Our target was a lipocalin-like domain-containing protein from Aquimarina. Its site combined strand residues around S103 to S107 and Y118 with loops that included P43 to G46, C75 to I77 and F119 to G124.

The target sequence was: MKKFIPLILIPLLCTFSCSNDDDAIADPDLLGKWQLIEQLVDPGDGSGTFQPVNSDLELEFLPAGVLQVSNGTLCLITIGGEGDSTESYSIDENVITVDCGNSTNISFEIKEGRLFLYFPCIEGCAQKYQKLP

The binder was an antibody Fv, starting as: VH: EVQLVQSGAEVKKPGASVKVSCKASGYTFIAKSIHWVRQAPGQGLEWIGYIQPKHRPTTYRRKFQGRVTMTADTSTSTVYMELSSLRSEDTAVYYCARNERFMPGLAYWGQGTLVTVSS VL: DVQVTQSPSSLSASVGDRVTITCRSSQSLEMLGDMADLSWYLHKPGKAPQLLIYEVSTRASGVPDRFSGSGSGTDFTLTISSLQPEDFATYYCQQPVLYNSTFGQGTKVEIK

Structure prediction before any mutation:
Amino acid sequence: MKKFIPLILIPLLCTFSCSNDDDAIADPDLLGKWQLIEQLVDPGDGSGTFQPVNSDLELEFLPAGVLQVSNGTLCLITIGGEGDSTESYSIDENVITVDCGNSTNISFEIKEGRLFLYFPCIEGCAQKYQKLP
Amino acid sequence: EVQLVQSGAEVKKPGASVKVSCKASGYTFIAKSIHWVRQAPGQGLEWIGYIQPKHRPTTYRRKFQGRVTMTADTSTSTVYMELSSLRSEDTAVYYCARNERFMPGLAYWGQGTLVTVSS
Amino acid sequence: DVQVTQSPSSLSASVGDRVTITCRSSQSLEMLGDMADLSWYLHKPGKAPQLLIYEVSTRASGVPDRFSGSGSGTDFTLTISSLQPEDFATYYCQQPVLYNSTFGQGTKVEIK
Repeated sequence: MKKFIPLILIPLLCTFSCSNDDDAIADPDLLGKWQLIEQLVDPGDGSGTFQPVNSDLELEFLPAGVLQVSNGTLCLITIGGEGDSTESYSIDENVITVDCGNSTNISFEIKEGRLFLYFPCIEGCAQKYQKLP
Repeated sequence: EVQLVQSGAEVKKPGASVKVSCKASGYTFIAKSIHWVRQAPGQGLEWIGYIQPKHRPTTYRRKFQGRVTMTADTSTSTVYMELSSLRSEDTAVYYCARNERFMPGLAYWGQGTLVTVSS
Repeated sequence: DVQVTQSPSSLSASVGDRVTITCRSSQSLEMLGDMADLSWYLHKPGKAPQLLIYEVSTRASGVPDRFSGSGSGTDFTLTISSLQPEDFATYYCQQPVLYNSTFGQGTKVEIK
């Protein structure tokens, strides 16, 4: 009679040094709705800081590289307006691609639970978003 | 003093890629965008796009979309422009350039890099 | 796309002449907010372009007083009040790079 089963199950090593570059479409930290809360426009010397804004501009990251933009546009760094659009994003490159006449690639990252968008301004400019429930 | 120093001339075959470098000095590298402009023989200046080197957002002219990639290495203060699927029409002198402080005009230019695409 | 078109495509002139070059945009540059402006460049073969004028009328550092820029809306002008030997070159206008950067096709200024 076998009274003891040998424990052969070795835990899988879970140390990945990836920072969201695994091509995973279902990134639970990214997927969902985000609302604009702060904006940075650099005065030309690297001294710019994020300032609070009052905005209804909302992003929804959906699977398969689909990004929905509500109550504004990503073609210019603004705090909102009328209009909605559907854009695309790439997890591989950490960019949102928007057709605003020329091809505009907005870099993004998540830091400390906040989403940052970096726009191709002459000086530095960025937006900070908070996750919505 | 602001300087932009580019990599040397390149000779390429059609279908290849070229990667041109632009090393910046004399200013805070991450504070300013770097533009790329080319001139084919007998033609005018043609804007290609630009990159903001801090977080590397880009804008590319529509005709180059899908063939151009701009990157930046902040540790070496260097911007790169890679142009793929080269054709003979891409034979040109390629320039990197930078704005003046607070101004959109391109005040500082690299020396240019001749890229020749020949079969 | 906002496009800019220069006139003339070329001209012949003598040292001491007054030269004017025009640049016309397909849309008003002032509609692009405070970033709507126009720049002028001088370009000689084998050398990098040189910024002459930015923000329509402001001379870049080290640019002689004989160069001036003017205009608004869709119509812009570069004037060289008294042409010098070093001014024989091709001149380009450019609208800014933020959203709609384009160069004009160029105006070649040749010695008569």

Numbering is sequential along each chain, not by an antibody scheme. Antibody residues are marked heavy or light, and all others are the target's. Every structure and binding effect here was computed, and only experiments could confirm them.

At the start, heavy S33 and heavy Y50 hydrogen-bonded to the backbone of P120 to I122, while heavy H55, heavy T58 and heavy Y60 made backbone hydrogen bonds along the strand. Each candidate was built from, and compared with, the best design so far, called the reference.

## Candidate 1

Heavy T59→W with light V97→F was predicted to destabilize the complex greatly. The threonine had grazed N102 to T104 and P120, and the valine had rested against I122. The larger rings may not have fitted, but the candidate could not be placed reliably, so that remained a guess.

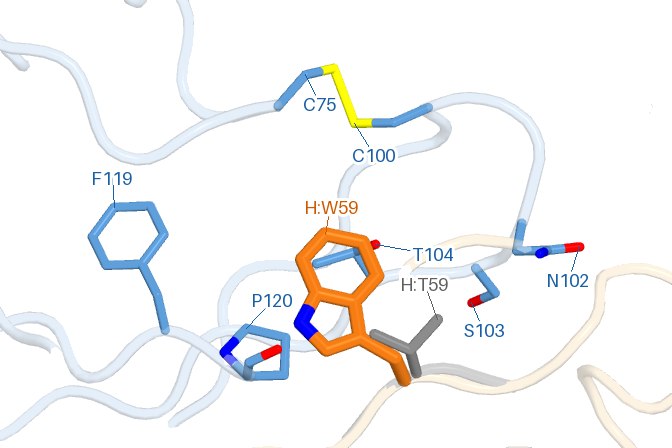
Heavy T59→W is laid onto the earlier pose near T104 and P120, with the old side chain gray, the new one orange and target residues blue. Dashes in these pictures mark polar contacts in a single prediction; the description keeps to bonds found in a majority of the models.

## Candidate 2

With heavy H55→Y and light L98→I, the modelled interaction got weaker. Tyrosine kept histidine's backbone hydrogen bond to S107 and its packing against Y118, while isoleucine reached I122. The contacts did not explain the decline.

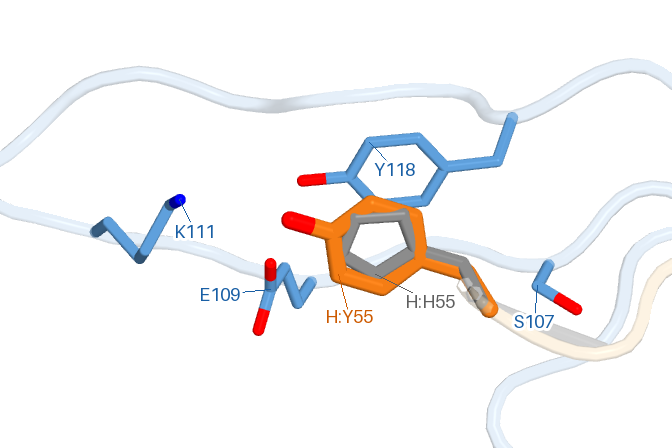
Heavy H55→Y is shown with S107, E109 and Y118.

## Candidate 3

Heavy Q52→F and light P96→L were predicted to stabilize the complex, and this became the reference. Where glutamine had only brushed the loop, phenylalanine lay against I122, E123 and G124. Leucine also met I122, where proline had made no lasting contact. Better burial of that hydrophobic side chain probably helped, though neither change was tested alone.

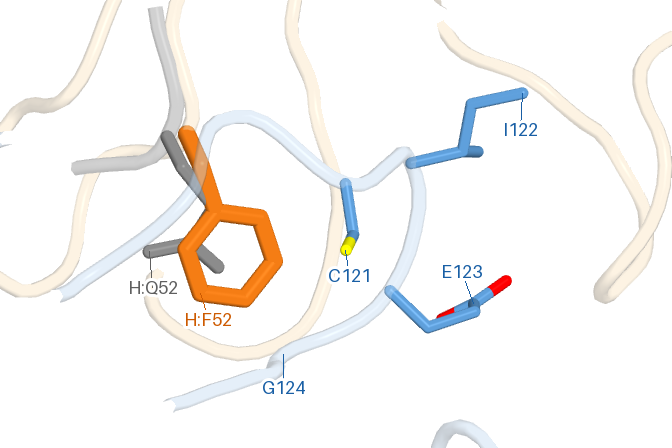
Heavy Q52→F appears beside C121 to G124.

## Candidate 4

Heavy Y50→L with heavy P57→S made the modelled interaction much weaker. Leucine still touched P120 but had no hydroxyl to bond to its backbone. Serine made hydrogen bonds to S107 and the Y118 backbone, yet gave up proline's packing against Y118 and F119. The new bonds apparently could not repay these losses.

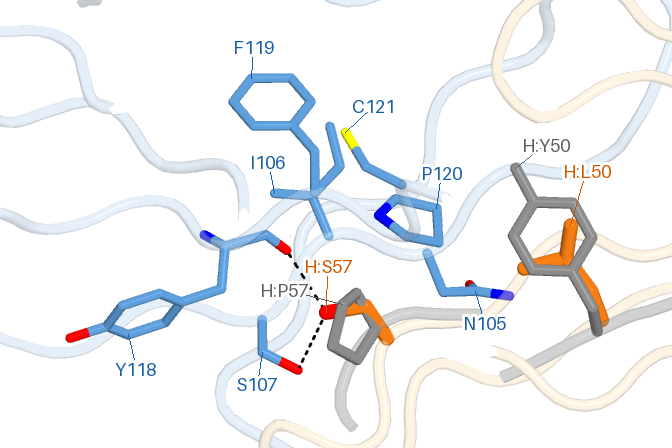
Heavy P57→S and heavy Y50→L are shown with S107 and Y118 to C121.

## Candidate 5

Heavy F52→L and light L98→Y left predicted stability about level, so the reference stayed. Leucine merely skimmed the loop that phenylalanine had covered, and the new tyrosine kept the L76 contact. Added packing elsewhere, including light Y99 against T104 and F119, may have compensated.

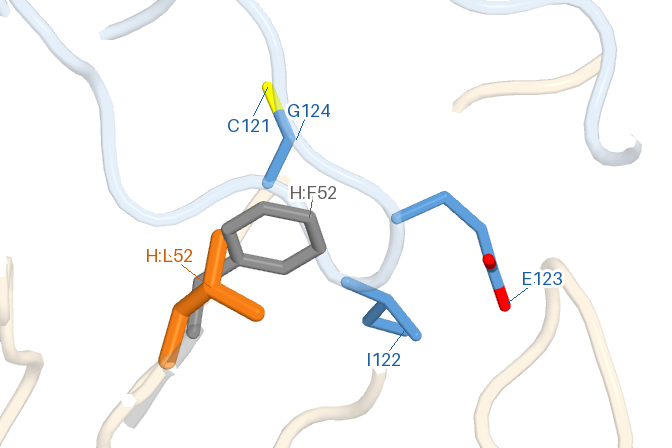
Heavy F52→L is drawn alongside C121 to G124.

## Candidate 6

Together, heavy K32→S, heavy S33→I and light N100→L were predicted to destabilize the complex. Removing lysine broke a salt bridge to E123 and a hydrogen bond to G44. Isoleucine kept contact with I122 but lost serine's bonds to the C121 and I122 backbone, and leucine lost asparagine's bond to N102. Any of these polar losses could have mattered.

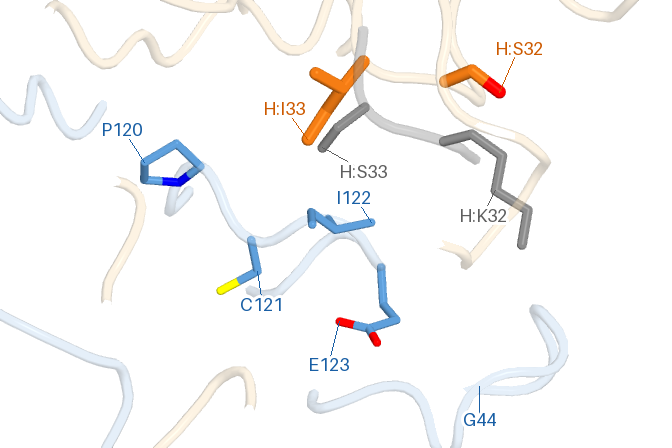
Heavy S33→I and heavy K32→S appear with G44 and P120 to E123.

## Candidate 7

After heavy A31→F and heavy R56→S, the modelled interaction got stronger, and both were carried forward. In CDR-H1, phenylalanine extended alanine's contact with D45 to G46, whereas serine, like arginine, only grazed S107. A ring lying over exposed glycine backbone was a plausible reason, but the pair shared the result.

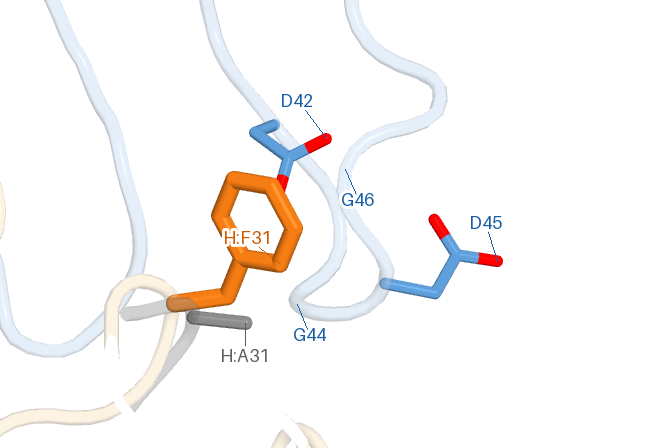
Heavy A31→F is shown with D42 and G44 to G46.

## Candidate 8

Heavy M103→G, alone in CDR-H3, was predicted to stabilize the complex and joined the reference. Methionine had scarcely reached E123, and glycine made no persistent contact. No new interaction explained the gain; perhaps the loop settled more easily without a side chain there.

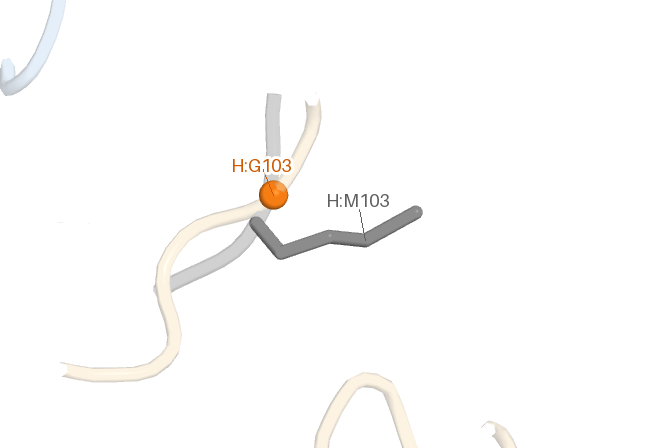
Heavy M103→G is shown with no target residue close enough to draw.

## Candidate 9

Next door, heavy F102→G left the modelled interaction essentially unchanged and was not kept. The ring had already lost its steady hold on the target in the reference, and glycine just brushed E123, so there seemed little to lose.

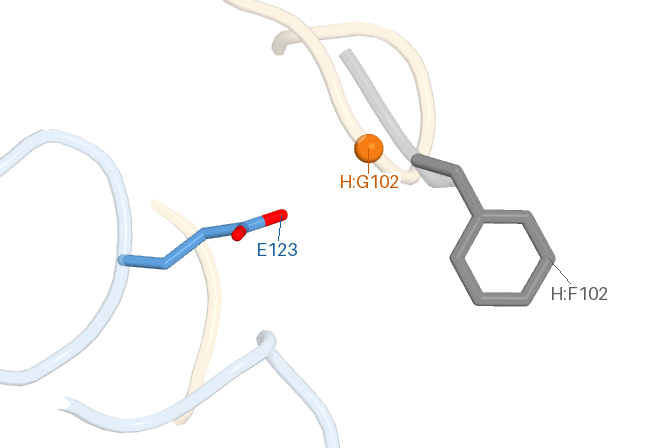
Heavy F102→G appears near E123.

## Candidate 10

Heavy G103→D with light N100→L weakened the modelled interaction. Aspartate, like glycine, found no regular partner, and leucine still lay against N102. Heavy R101 even gained a salt bridge to D45, so the contacts left this result unexplained.

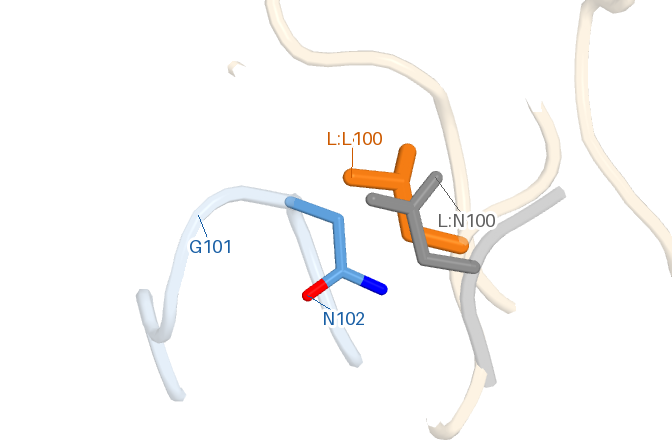
Light N100→L is drawn with G101 and N102.

## Candidate 11

In CDR-H2, heavy S56→Y, heavy P57→I and heavy T58→S were predicted to destabilize the complex severely. Tyrosine found no stable contact, isoleucine packed against S107, Y118 and P120 but not F119, and serine lost threonine's hydrogen bonds to N105. The antibody shifted, also losing bonds to S103, S107 and C121. This suggested that its pairing with the strand had come apart.

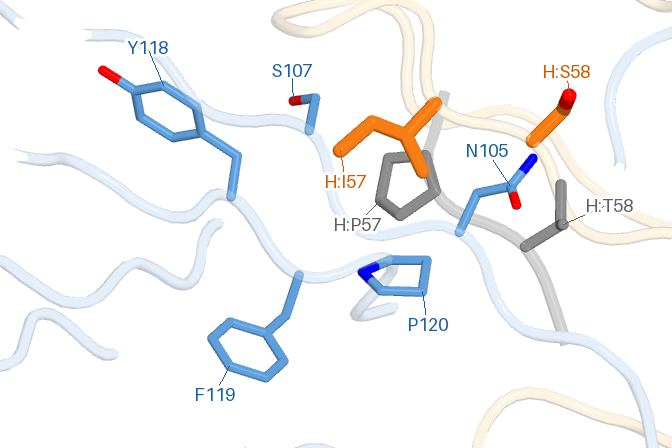
Heavy P57→I and heavy T58→S are shown with N105, S107 and Y118 to P120.

## Candidate 12

With heavy P57→Q and light Y99→I, the modelled interaction got far weaker. Proline had covered Y118 to P120. Tyrosine had nestled among C75, L76, T104, P120 and C121, hydrogen-bonding to the I77 backbone and to N102. No dependable pose emerged, so disruption of those contacts could only be inferred.

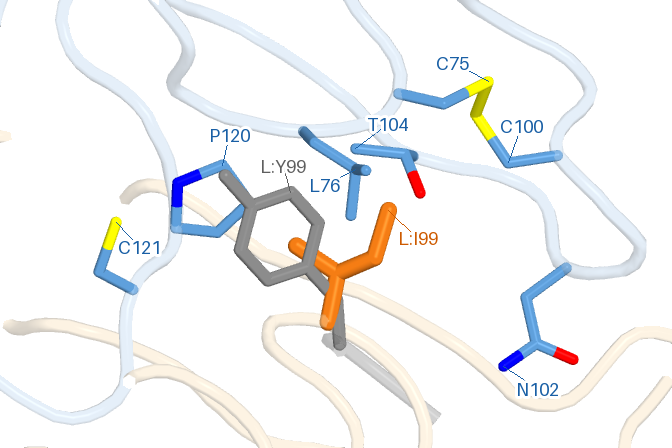
Light Y99→I appears with C75, L76, T104 and P120.

## Candidate 13

Light M31→D made no appreciable difference to predicted stability, and the reference stood. Neither side chain at this CDR-L1 position engaged the target consistently.

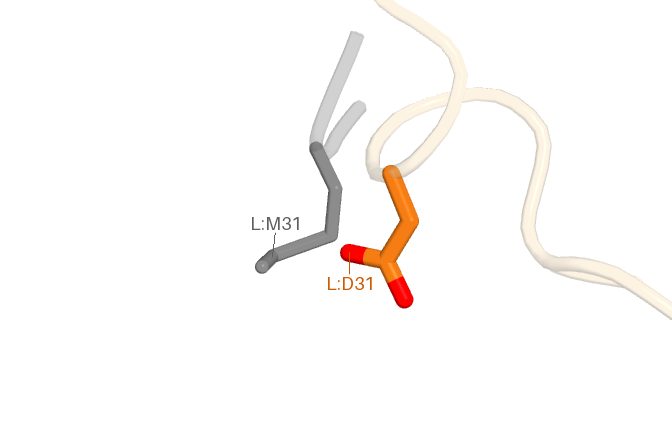
Light M31→D is shown without any nearby target residue.

## Candidate 14

Heavy K32→Y, heavy H55→R and light Y99→F sharply weakened the modelled interaction. The first change removed the salt bridge to E123. Arginine gained one with E109, but sat close to the positive K111. Phenylalanine retained much of tyrosine's packing while losing L76 and the hydrogen bond to I77. Lost polar anchors and charge repulsion may both have contributed.

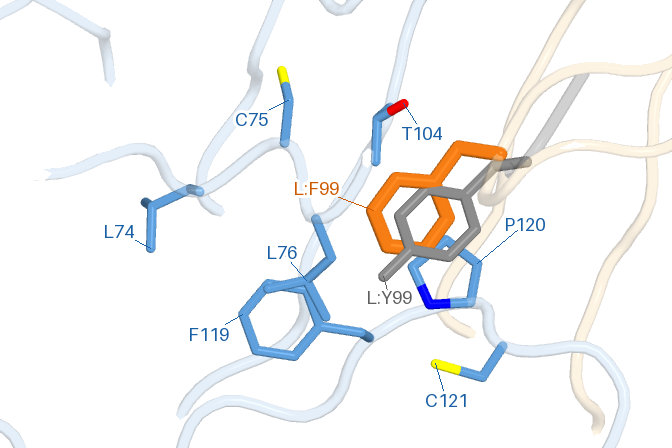
Light Y99→F is drawn among C75, L76, T104 and F119 to C121.

## Candidate 15

Heavy F31→H and heavy F52→L were predicted to destabilize the complex. Histidine kept the G46 contact but not D45, and leucine again only skimmed the I122 loop. That leucine had been tolerated in candidate 5, which cast suspicion on histidine, although the accompanying change and the reference both differed.

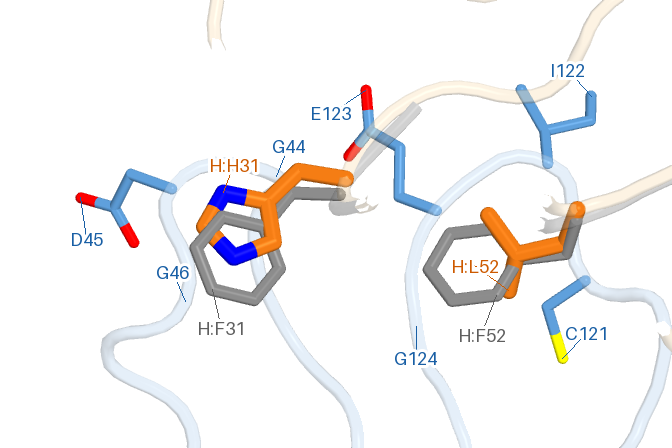
Heavy F31→H and heavy F52→L appear with G44 to G46 and C121 to G124.

## Candidate 16

Heavy S56→N, light M31→D and light M35→D strengthened the modelled interaction, and all were kept. Asparagine still only grazed S107, and neither aspartate held a contact, although light M35 had brushed L76. Elsewhere, heavy N99 gained a hydrogen bond to E123, so the benefit may have been indirect. Light M31→D had been neutral alone, which pointed toward the other changes or the combination.

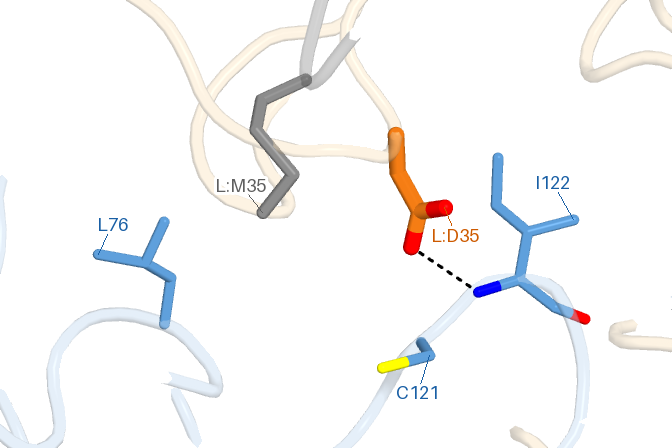
Light M35→D is shown with L76, C121 and I122.

## What the predictions favored

Candidate 16 was the best overall, with a confidently modelled interface and a predicted interaction far stronger than at the start. It carried heavy A31→F, heavy Q52→F, heavy R56→N, heavy M103→G, light M31→D, light M35→D and light P96→L.

Its sequence was: VH: EVQLVQSGAEVKKPGASVKVSCKASGYTFIFKSIHWVRQAPGQGLEWIGYIFPKHNPTTYRRKFQGRVTMTADTSTSTVYMELSSLRSEDTAVYYCARNERFGPGLAYWGQGTLVTVSS VL: DVQVTQSPSSLSASVGDRVTITCRSSQSLEDLGDDADLSWYLHKPGKAPQLLIYEVSTRASGVPDRFSGSGSGTDFTLTISSLQPEDFATYYCQQLVLYNSTFGQGTKVEIK

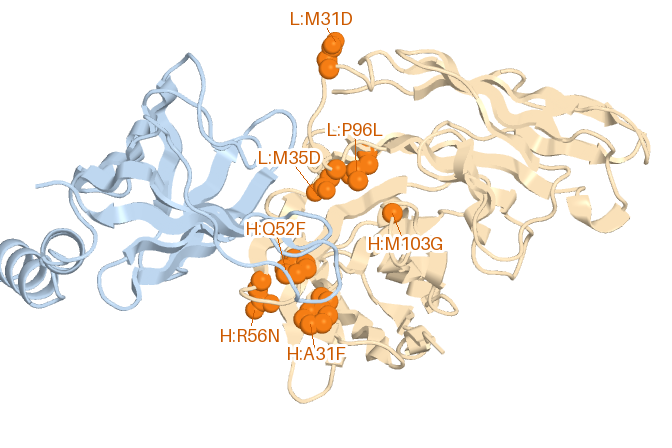
The final complex shows the target in pale blue, the binder in pale orange and side chains that differ from the start as orange spheres.

The predictions favored hydrophobic cover around I122, supplied by heavy F52 and light L96, and a phenyl ring at heavy 31 over G44 to G46. Around P120, they favored proline at heavy 57 and tyrosines at heavy 50 and light 99, whose side chains could both pack and hydrogen-bond to backbone.

They also favored keeping the polar anchors: the small heavy S33 against the loop backbone, the positive heavy K32 beside E123, and heavy H55, heavy T58 and heavy Y60 along the strand. At the margins, glycine suited heavy 103, and designs fared better with asparagine at light 100.

Most changes came in groups, so these preferences remained inferences. The things to avoid, by these predictions, were adding large rings at heavy 59 and light 97 together, disturbing heavy P57 and heavy T58, and trading a well-placed hydrogen bond or salt bridge for extra bulk.